Redesigning a minibinder against molybdopterin synthase

Our target is the catalytic subunit of molybdopterin synthase from a Gammaproteobacteria bacterium.

The target sequence is: MHIKICPEAFNPWSEVADYPTHSKMKPGSYGACSVFVGFMRDFNLGDKVRCMELEHYHGMTEKLLTEHAEKVNQQYDLAELLIMHRVGMIYPQDPIVLVAAWSAHRAEAFDGCRDMMEYLKAKATFWKRESLEDSEDQRWVDNRKAMS

The starting binder, a 92-residue miniprotein, is: MEKNIGGYIVKIELIETENGNELELSVASIKKSKGRVHMSFNMRLGKEVAEKIMKELMKEVKKAKSEEDVKEIVKEILEKYLDEIEEDGSKR

Here is the predicted structure of the unmutated complex.
Amino acid sequence: MHIKICPEAFNPWSEVADYPTHSKMKPGSYGACSVFVGFMRDFNLGDKVRCMELEHYHGMTEKLLTEHAEKVNQQYDLAELLIMHRVGMIYPQDPIVLVAAWSAHRAEAFDGCRDMMEYLKAKATFWKRESLEDSEDQRWVDNRKAMS
Amino acid sequence: MEKNIGGYIVKIELIETENGNELELSVASIKKSKGRVHMSFNMRLGKEVAEKIMKELMKEVKKAKSEEDVKEIVKEILEKYLDEIEEDGSKR
Repeated sequence: MHIKICPEAFNPWSEVADYPTHSKMKPGSYGACSVFVGFMRDFNLGDKVRCMELEHYHGMTEKLLTEHAEKVNQQYDLAELLIMHRVGMIYPQDPIVLVAAWSAHRAEAFDGCRDMMEYLKAKATFWKRESLEDSEDQRWVDNRKAMS
Repeated sequence: MEKNIGGYIVKIELIETENGNELELSVASIKKSKGRVHMSFNMRLGKEVAEKIMKELMKEVKKAKSEEDVKEIVKEILEKYLDEIEEDGSKR
């Protein structure tokens, strides 16, 4: 199990691909991996978002995530669980969060990944500071629909 | 429930999630000027612990003189209730 708060941009796809190489998972012991990646969008509630800054409470955030991740690992009998969360200055299209769960069978991977992601959404102790574009530049406003 | 305190909004609201209805505690700066920066913190909590934390936040946030004061106040209150927060997350 690994949890990392990342002050710099990361590539979630290479992190998932490389993690088994550095873990103690036995080759052939898992049959599934479920991956969630969250990205920053350039639009929120009718406003175009230029960037945002995330800050966490050092120690507290890691403790809360680690304790829940240990429970998820046990409850769903996971082989491994990888969690990476970006902090600092974040721009549109940047990855913000990665949750990857490995298990023998697909149901546990899906359920563990979803459970962990819901916990991050609910309990992760982040301050968010959003910088918005001024409304006076309305001629170039791009009103993209939110997927969620 | 919502209170406007010292340039901040502290509120508890019922939100719809994939797990049913949950309470969300929020602390956010009030947008009063042409400032394009909005600071916020959100956490989903059980009713009992959310009400305890909100009561203390309403008391302490009005004493804040800066954004850093607000962040420190929230940190101290969350640390006080950290065991209850952990247990709440475990029993979902």

Every structure and outcome here is a computed prediction, and none is a laboratory measurement.

We begin with R36K+K71I+L78E. The binder's Arg36 grazes target Glu130 and Ser131, its Lys71 forms a salt bridge with Glu55 and rests on Trp127, and its Leu78 lies against Met60. The predicted verdict is much worse binding. No reliable pose emerges, so we cannot describe new contacts. Removing a salt bridge and putting a charge beside a methionine are both plausible costs.

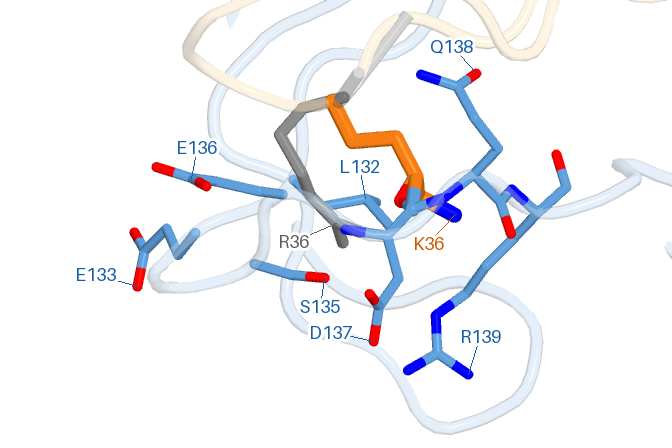
R36K near target Leu132, Glu133 and Gln138, with the old side chain gray, the new one orange and target residues blue. Each close-up shows one of several predicted models, with close polar atoms joined by dashes; a bond that most other predictions lack is treated as absent in the text.

Next comes N4K+E79D+S90R. The binder's Asn4 has no regular partner, while Glu79 touches target Met60 and Ser90 touches target Lys71. The predicted affinity about equals that of the parent sequence, our best design so far, which we keep. Lys4 stays uninvolved, Asp79 still reaches Met60, and Arg90 only brushes the lysine, so little seems gained or lost.

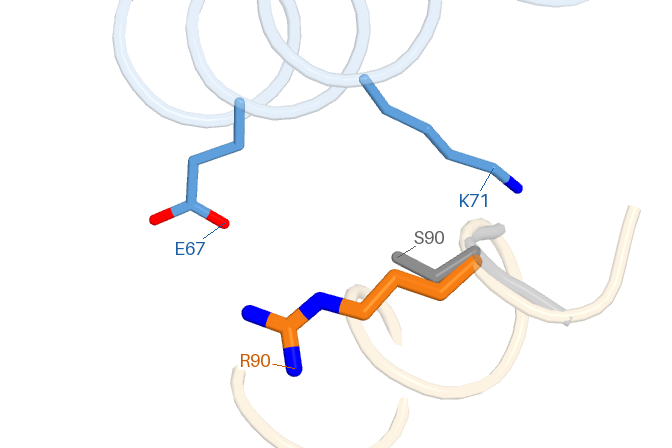
S90R beside target Glu67 and Lys71.

H38R+M39S changes the binder's fourth strand, where His38 pairs its backbone with target Glu130 and Met39 leans on Trp127. With these replacements, the binder is predicted to hold the target more tightly, and this variant becomes the parent sequence. Arg38 keeps the backbone pairing, forms salt bridges with target Asp47 and Glu130, hydrogen-bonds to the Asn44 backbone and lies along Leu45 and Leu132. Ser39 still touches Trp127, and binder Arg36 now also pairs with Asp47. A long, positive side chain likely suits this acidic patch, though the serine may contribute too.

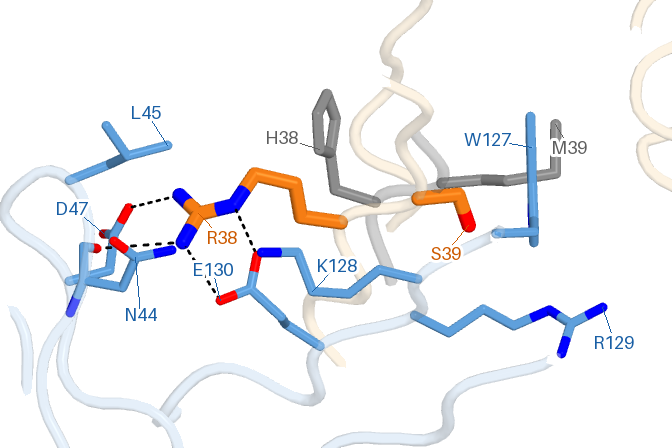
H38R+M39S among target Asn44, Leu45, Asp47, Trp127 and Glu130.

Now take R38F+K71N+L82F. It replaces that Arg38, the binder lysine paired with target Glu55, and Leu82, which sits against target Leu64. The prediction classes it as strongly affinity-reducing. Phe38 retains the backbone pairing and finds target Met147, Asn71 hydrogen-bonds to Trp127, and Phe82 spreads over Met60, Lys63, Leu64 and Glu67. The salt bridges from binder positions 38, 71 and 86 vanish, however, and the new contacts apparently cannot compensate.

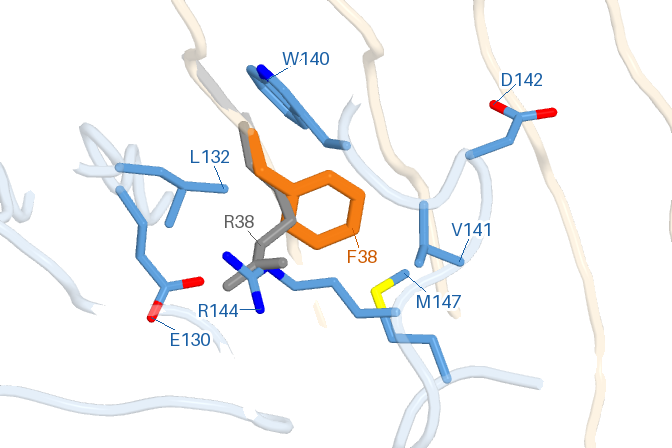
R38F near target Glu130, Leu132 and Met147.

In E22Y+G89Q, the binder's Glu22 has no steady partner, and Gly89 skims target His68, Tyr119 and Lys123. Against the parent sequence, predicted binding comes out equivalent, and we set the variant aside. Tyr22 grazes target Ala122, while Gln89 hydrogen-bonds to Tyr119 and rests on Lys123. Binder Arg44, Ile85 and Asp88 each lose an interaction with that lysine, so gains and losses may cancel.

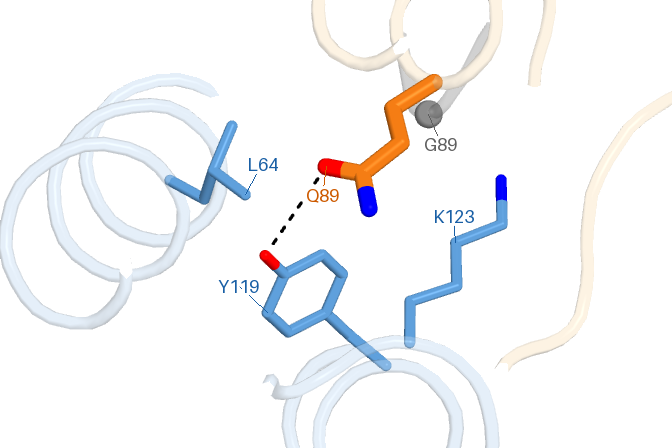
G89Q with target Leu64, Tyr119 and Lys123.

We turn to R36E+S39E+S40F. The binder's Arg36 engages target Asp47 and Leu132, Ser39 touches Trp127, and Ser40 pairs its backbone with Lys128. These replacements are expected to impair binding. Glu39 gains a salt bridge with target Arg129 and Phe40 lies over Lys128 and Glu130, but Glu36 keeps only its backbone bond to Leu132. Reversing the charge beside Asp47 is a likely cost.

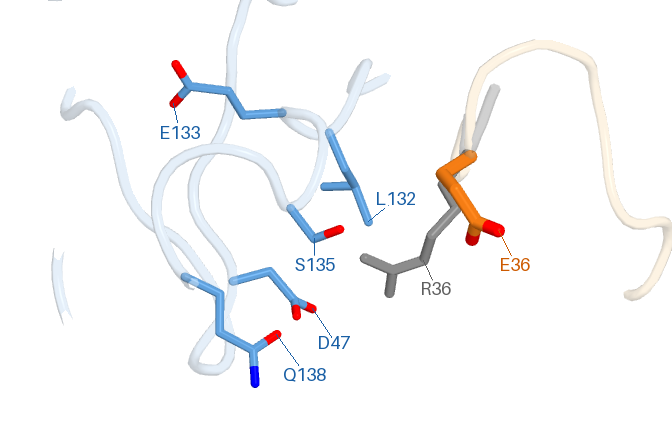
R36E near target Asp47, Leu132 and Gln138.

V37T+I85V alters binder Val37, in light contact with target Arg129, Glu130 and Ser131, and Ile85, which rests on Lys123. The computed verdict is that binding worsens. Thr37 makes the same faint contacts, while the shorter Val85 hardly reaches Leu64 and Lys123. Binder Arg36 also loses its salt bridge with Asp47, so the cost may be partly indirect.

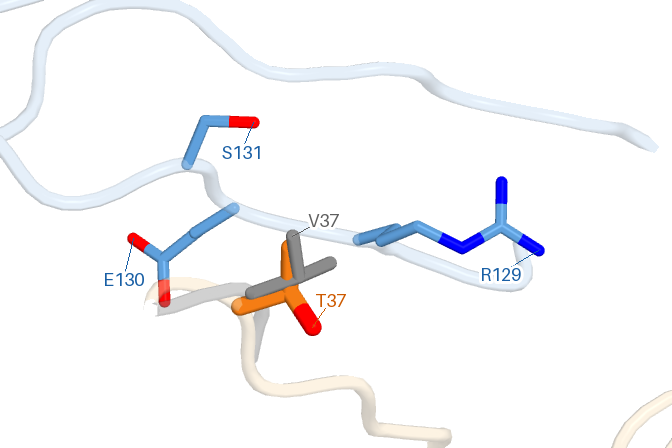
V37T beside target Arg129, Glu130 and Ser131.

E67D+V74Y+I85Q lies in the binder's second helix. Its Glu67 hydrogen-bonds to target Trp127 and forms a salt bridge with Arg129, Val74 touches Tyr57, and Ile85 meets Lys123. The predicted affinity trails far behind that of the parent sequence. Asp67 scarcely reaches Arg129, Tyr74 only brushes Tyr57 and Trp127, and Gln85 has no lasting partner. Contact thins at every replaced position, which probably explains the drop.

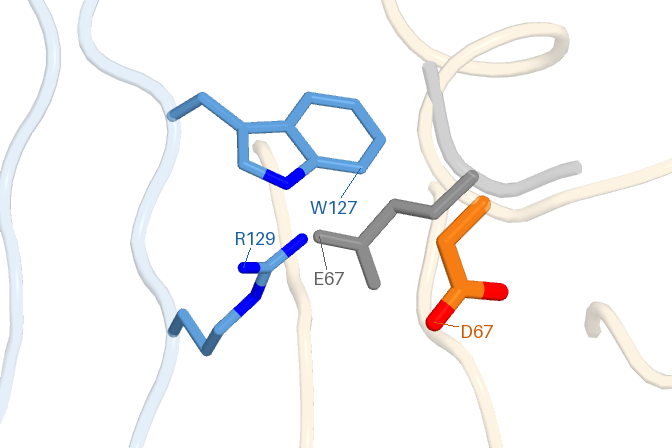
E67D with target Trp127 and Arg129.

Consider M43H+R44L+S90R. The binder's Met43 lies against target Lys123, Arg44 makes backbone hydrogen bonds with Ala122 and Lys123, and Ser90 touches target Lys71. This binder is modelled as holding the target far less tightly. His43 hydrogen-bonds to the Lys123 backbone, Leu44 keeps the pairing with Ala122 and leans on Lys123, and Arg90 brings a positive charge near Lys71. That repulsion could matter, but S90R was in a neutral variant earlier, so losing the flexible, nonpolar methionine is also a suspect.

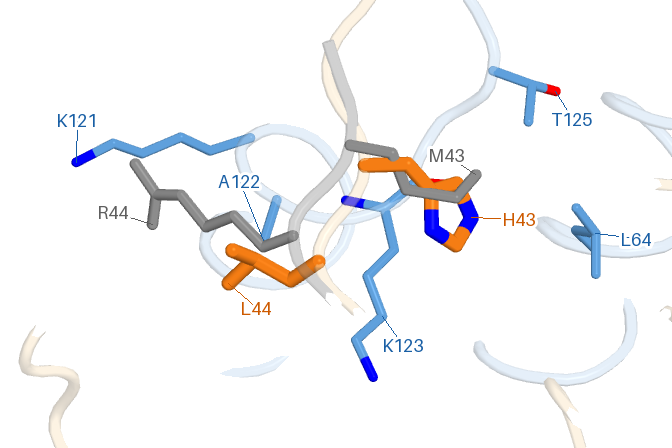
M43H+R44L near target Ala122, Lys123 and Thr125.

E18D+D88L replaces acidic residues that form salt bridges, binder Glu18 with target Arg114 and binder Asp88 with Lys123. It falls in the affinity-reducing class, as predicted against the parent sequence. Neither new residue finds a steady partner. Presumably aspartate is too short to reach the arginine, and leucine offers the lysine no charge.

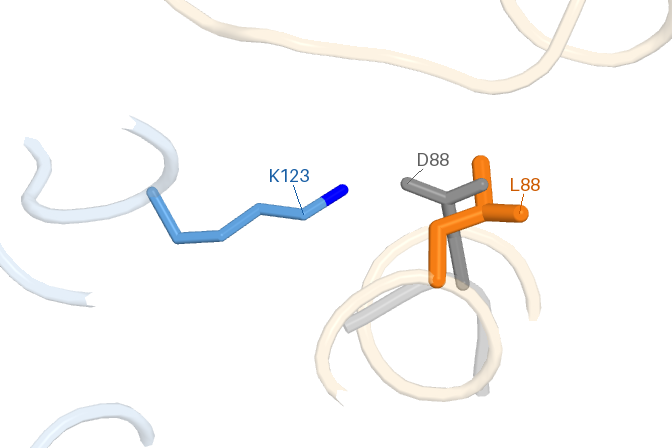
D88L beside target Lys123.

In E67Y+I85L+E86S, the binder's Glu67 engages target Trp127 and Arg129, Ile85 touches Lys123, and Glu86 forms a salt bridge with Lys63. Compared with the parent sequence, the prediction is worse. Tyr67 retains contact with Trp127, Leu85 just grazes Leu64, and Ser86 hydrogen-bonds to target Glu67 and Lys71. The salt bridges to Arg129, Lys63 and Lys123 all go, which may outweigh those new bonds.

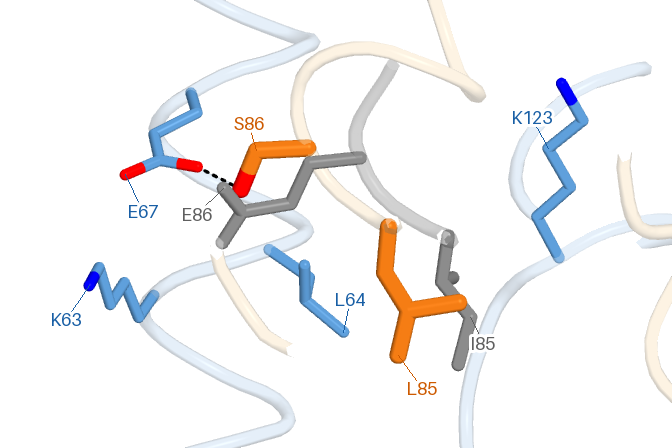
I85L+E86S among target Lys63, Leu64, Glu67 and Lys123.

S39Q+L78E+L82W changes binder Ser39, next to target Trp127, and the leucines that rest on Met60 and Leu64. The combination is predicted to impair binding severely. The pose shifts, with Gln39 hydrogen-bonding to Trp127, Trp82 covering Met60 and Leu64, and Glu78 leaving Met60 for a hydrogen bond to Thr125. Both variants carrying L78E fare very badly, suggesting that this nonpolar patch resists a charge, though the bulky tryptophan may share the blame.

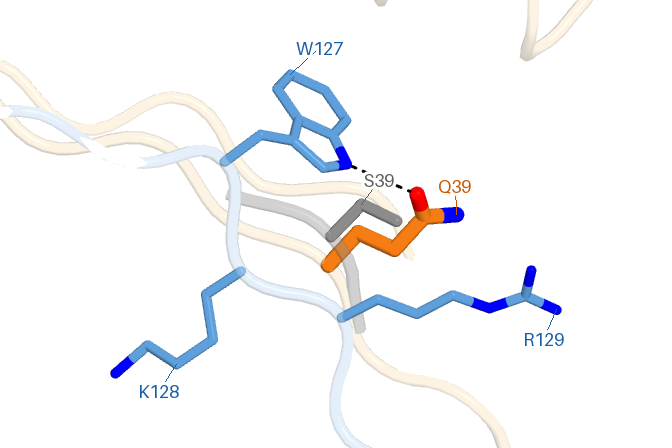
S39Q with target Trp127, Lys128 and Arg129.

With M43Q+G89T we return to binder Met43, against target Lys123, and Gly89, which skims His68, Tyr119 and Lys123. Here the predicted verdict is weaker binding. Gln43 hydrogen-bonds to the Lys123 backbone, Thr89 settles against His68 and Tyr119, and binder Ile85 loses touch with Lys123. As with histidine, a polar side chain may be a poor substitute for Met43, although neither is tested alone.

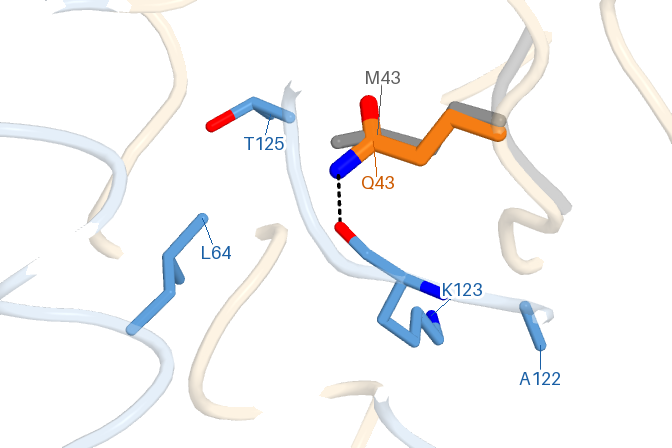
M43Q near target Leu64, Lys123 and Thr125.

Now comes E22Y+R44L+G89Q. The binder's Glu22 lacks a partner, Arg44 bonds through its backbone to target Ala122 and Lys123, and Gly89 lightly touches His68, Tyr119 and Lys123. The predicted affinity exceeds that of the parent sequence, and we carry this variant forward. Tyr22 grazes Ala122, Leu44 lies against Ala122 and Lys123, and Gln89 hydrogen-bonds to Tyr119 and target Lys71. The pose shifts, bringing binder Ile30 and Lys32 onto target Val141 and Trp140, while Asp88 loses its salt bridge.

Since E22Y+G89Q alone was neutral, R44L makes the difference in this background. Leucine probably suits the alanine and the lysine's hydrocarbon stem, without putting another positive charge nearby. Its earlier poor showing may reflect its companions, M43H and S90R.

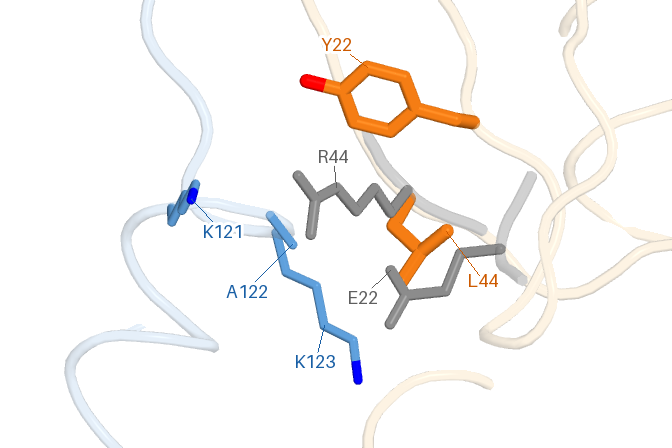
E22Y+R44L beside target Lys121, Ala122 and Lys123.

On this parent sequence we try V37A+E67R+E86D. The binder's Val37 rests on target Arg129, its Glu67 now only grazes that arginine, and Glu86 forms a salt bridge with Lys63 while touching Leu64. The binder is predicted to grip far less tightly. In a shifted pose, Ala37 makes a backbone bond to Gln138, Arg67 brushes Glu55, and Asp86 pairs with target Lys71 instead of Lys63. The contacts with Val141 and Trp140 from binder Ile30 and Lys32 disappear, as does the Arg36 salt bridge. Shorter side chains and a charge reversal near Arg129 may together unseat the binder.

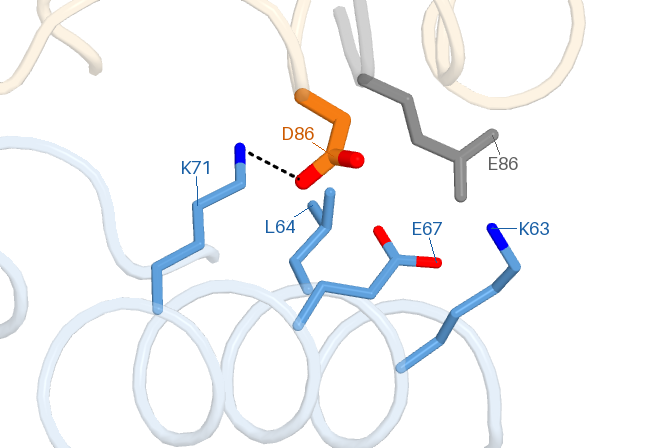
E86D among target Lys63, Leu64, Glu67 and Lys71.

M43F+K71R replaces binder Met43, which touches target Lys123 and Thr125, and binder Lys71, which engages Glu55 and Trp127. The prediction puts it among the strongly affinity-reducing variants. Both new residues keep those partners, so their own contacts do not explain the result. Elsewhere, binder Ile30, Leu82 and Gln89 lose interactions with Val141, Leu64 and Tyr119, perhaps because the larger side chains disturb the fit.

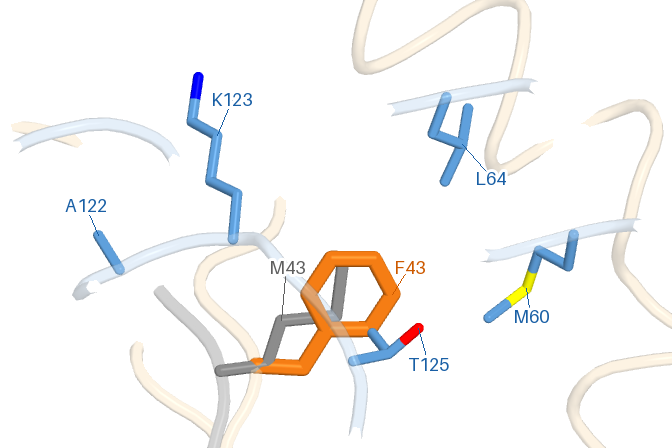
M43F near target Met60, Leu64, Lys123 and Thr125.

The best design overall is therefore the starting binder with E22Y+H38R+M39S+R44L+G89Q. It has a confidently modelled interface and is predicted to bind far better than the start.

Its sequence is: MEKNIGGYIVKIELIETENGNYLELSVASIKKSKGRVRSSFNMLLGKEVAEKIMKELMKEVKKAKSEEDVKEIVKEILEKYLDEIEEDQSKR

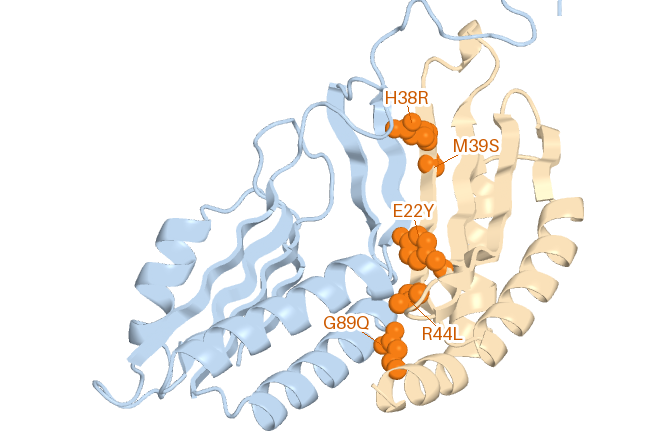
The final complex, with the target pale blue, the binder pale orange and the side chains that differ from the start as orange spheres.

So what does this target want? The predictions favor a binder strand whose backbone pairs with target Leu132, Glu130, Lys128 and Ala122 through positions 36, 38, 40 and 44. They favor arginines at binder positions 36 and 38 for the acidic patch around target Asp47 and Glu130, and Met43 and Leu44 near target Lys123. Binder Phe41, though never varied, covers target Tyr57, Thr125 and Trp127.

Along the binder's helix, they favor Lys71 for target Glu55, nonpolar Val74 for Trp127, leucines at 78 and 82 for Met60 and Leu64, and Glu86 for Lys63. Gln89 adds a hydrogen bond to target Tyr119, though it is not shown to help alone.

Because replacements come in groups, the warnings are tentative. The predictions disfavor removing the positive charges at binder positions 36 and 38, placing a charge at 78 and shortening Glu86. Every variant that replaces binder Met43, Glu67, Lys71 or Ile85 also fares worse, even when it makes new hydrogen bonds.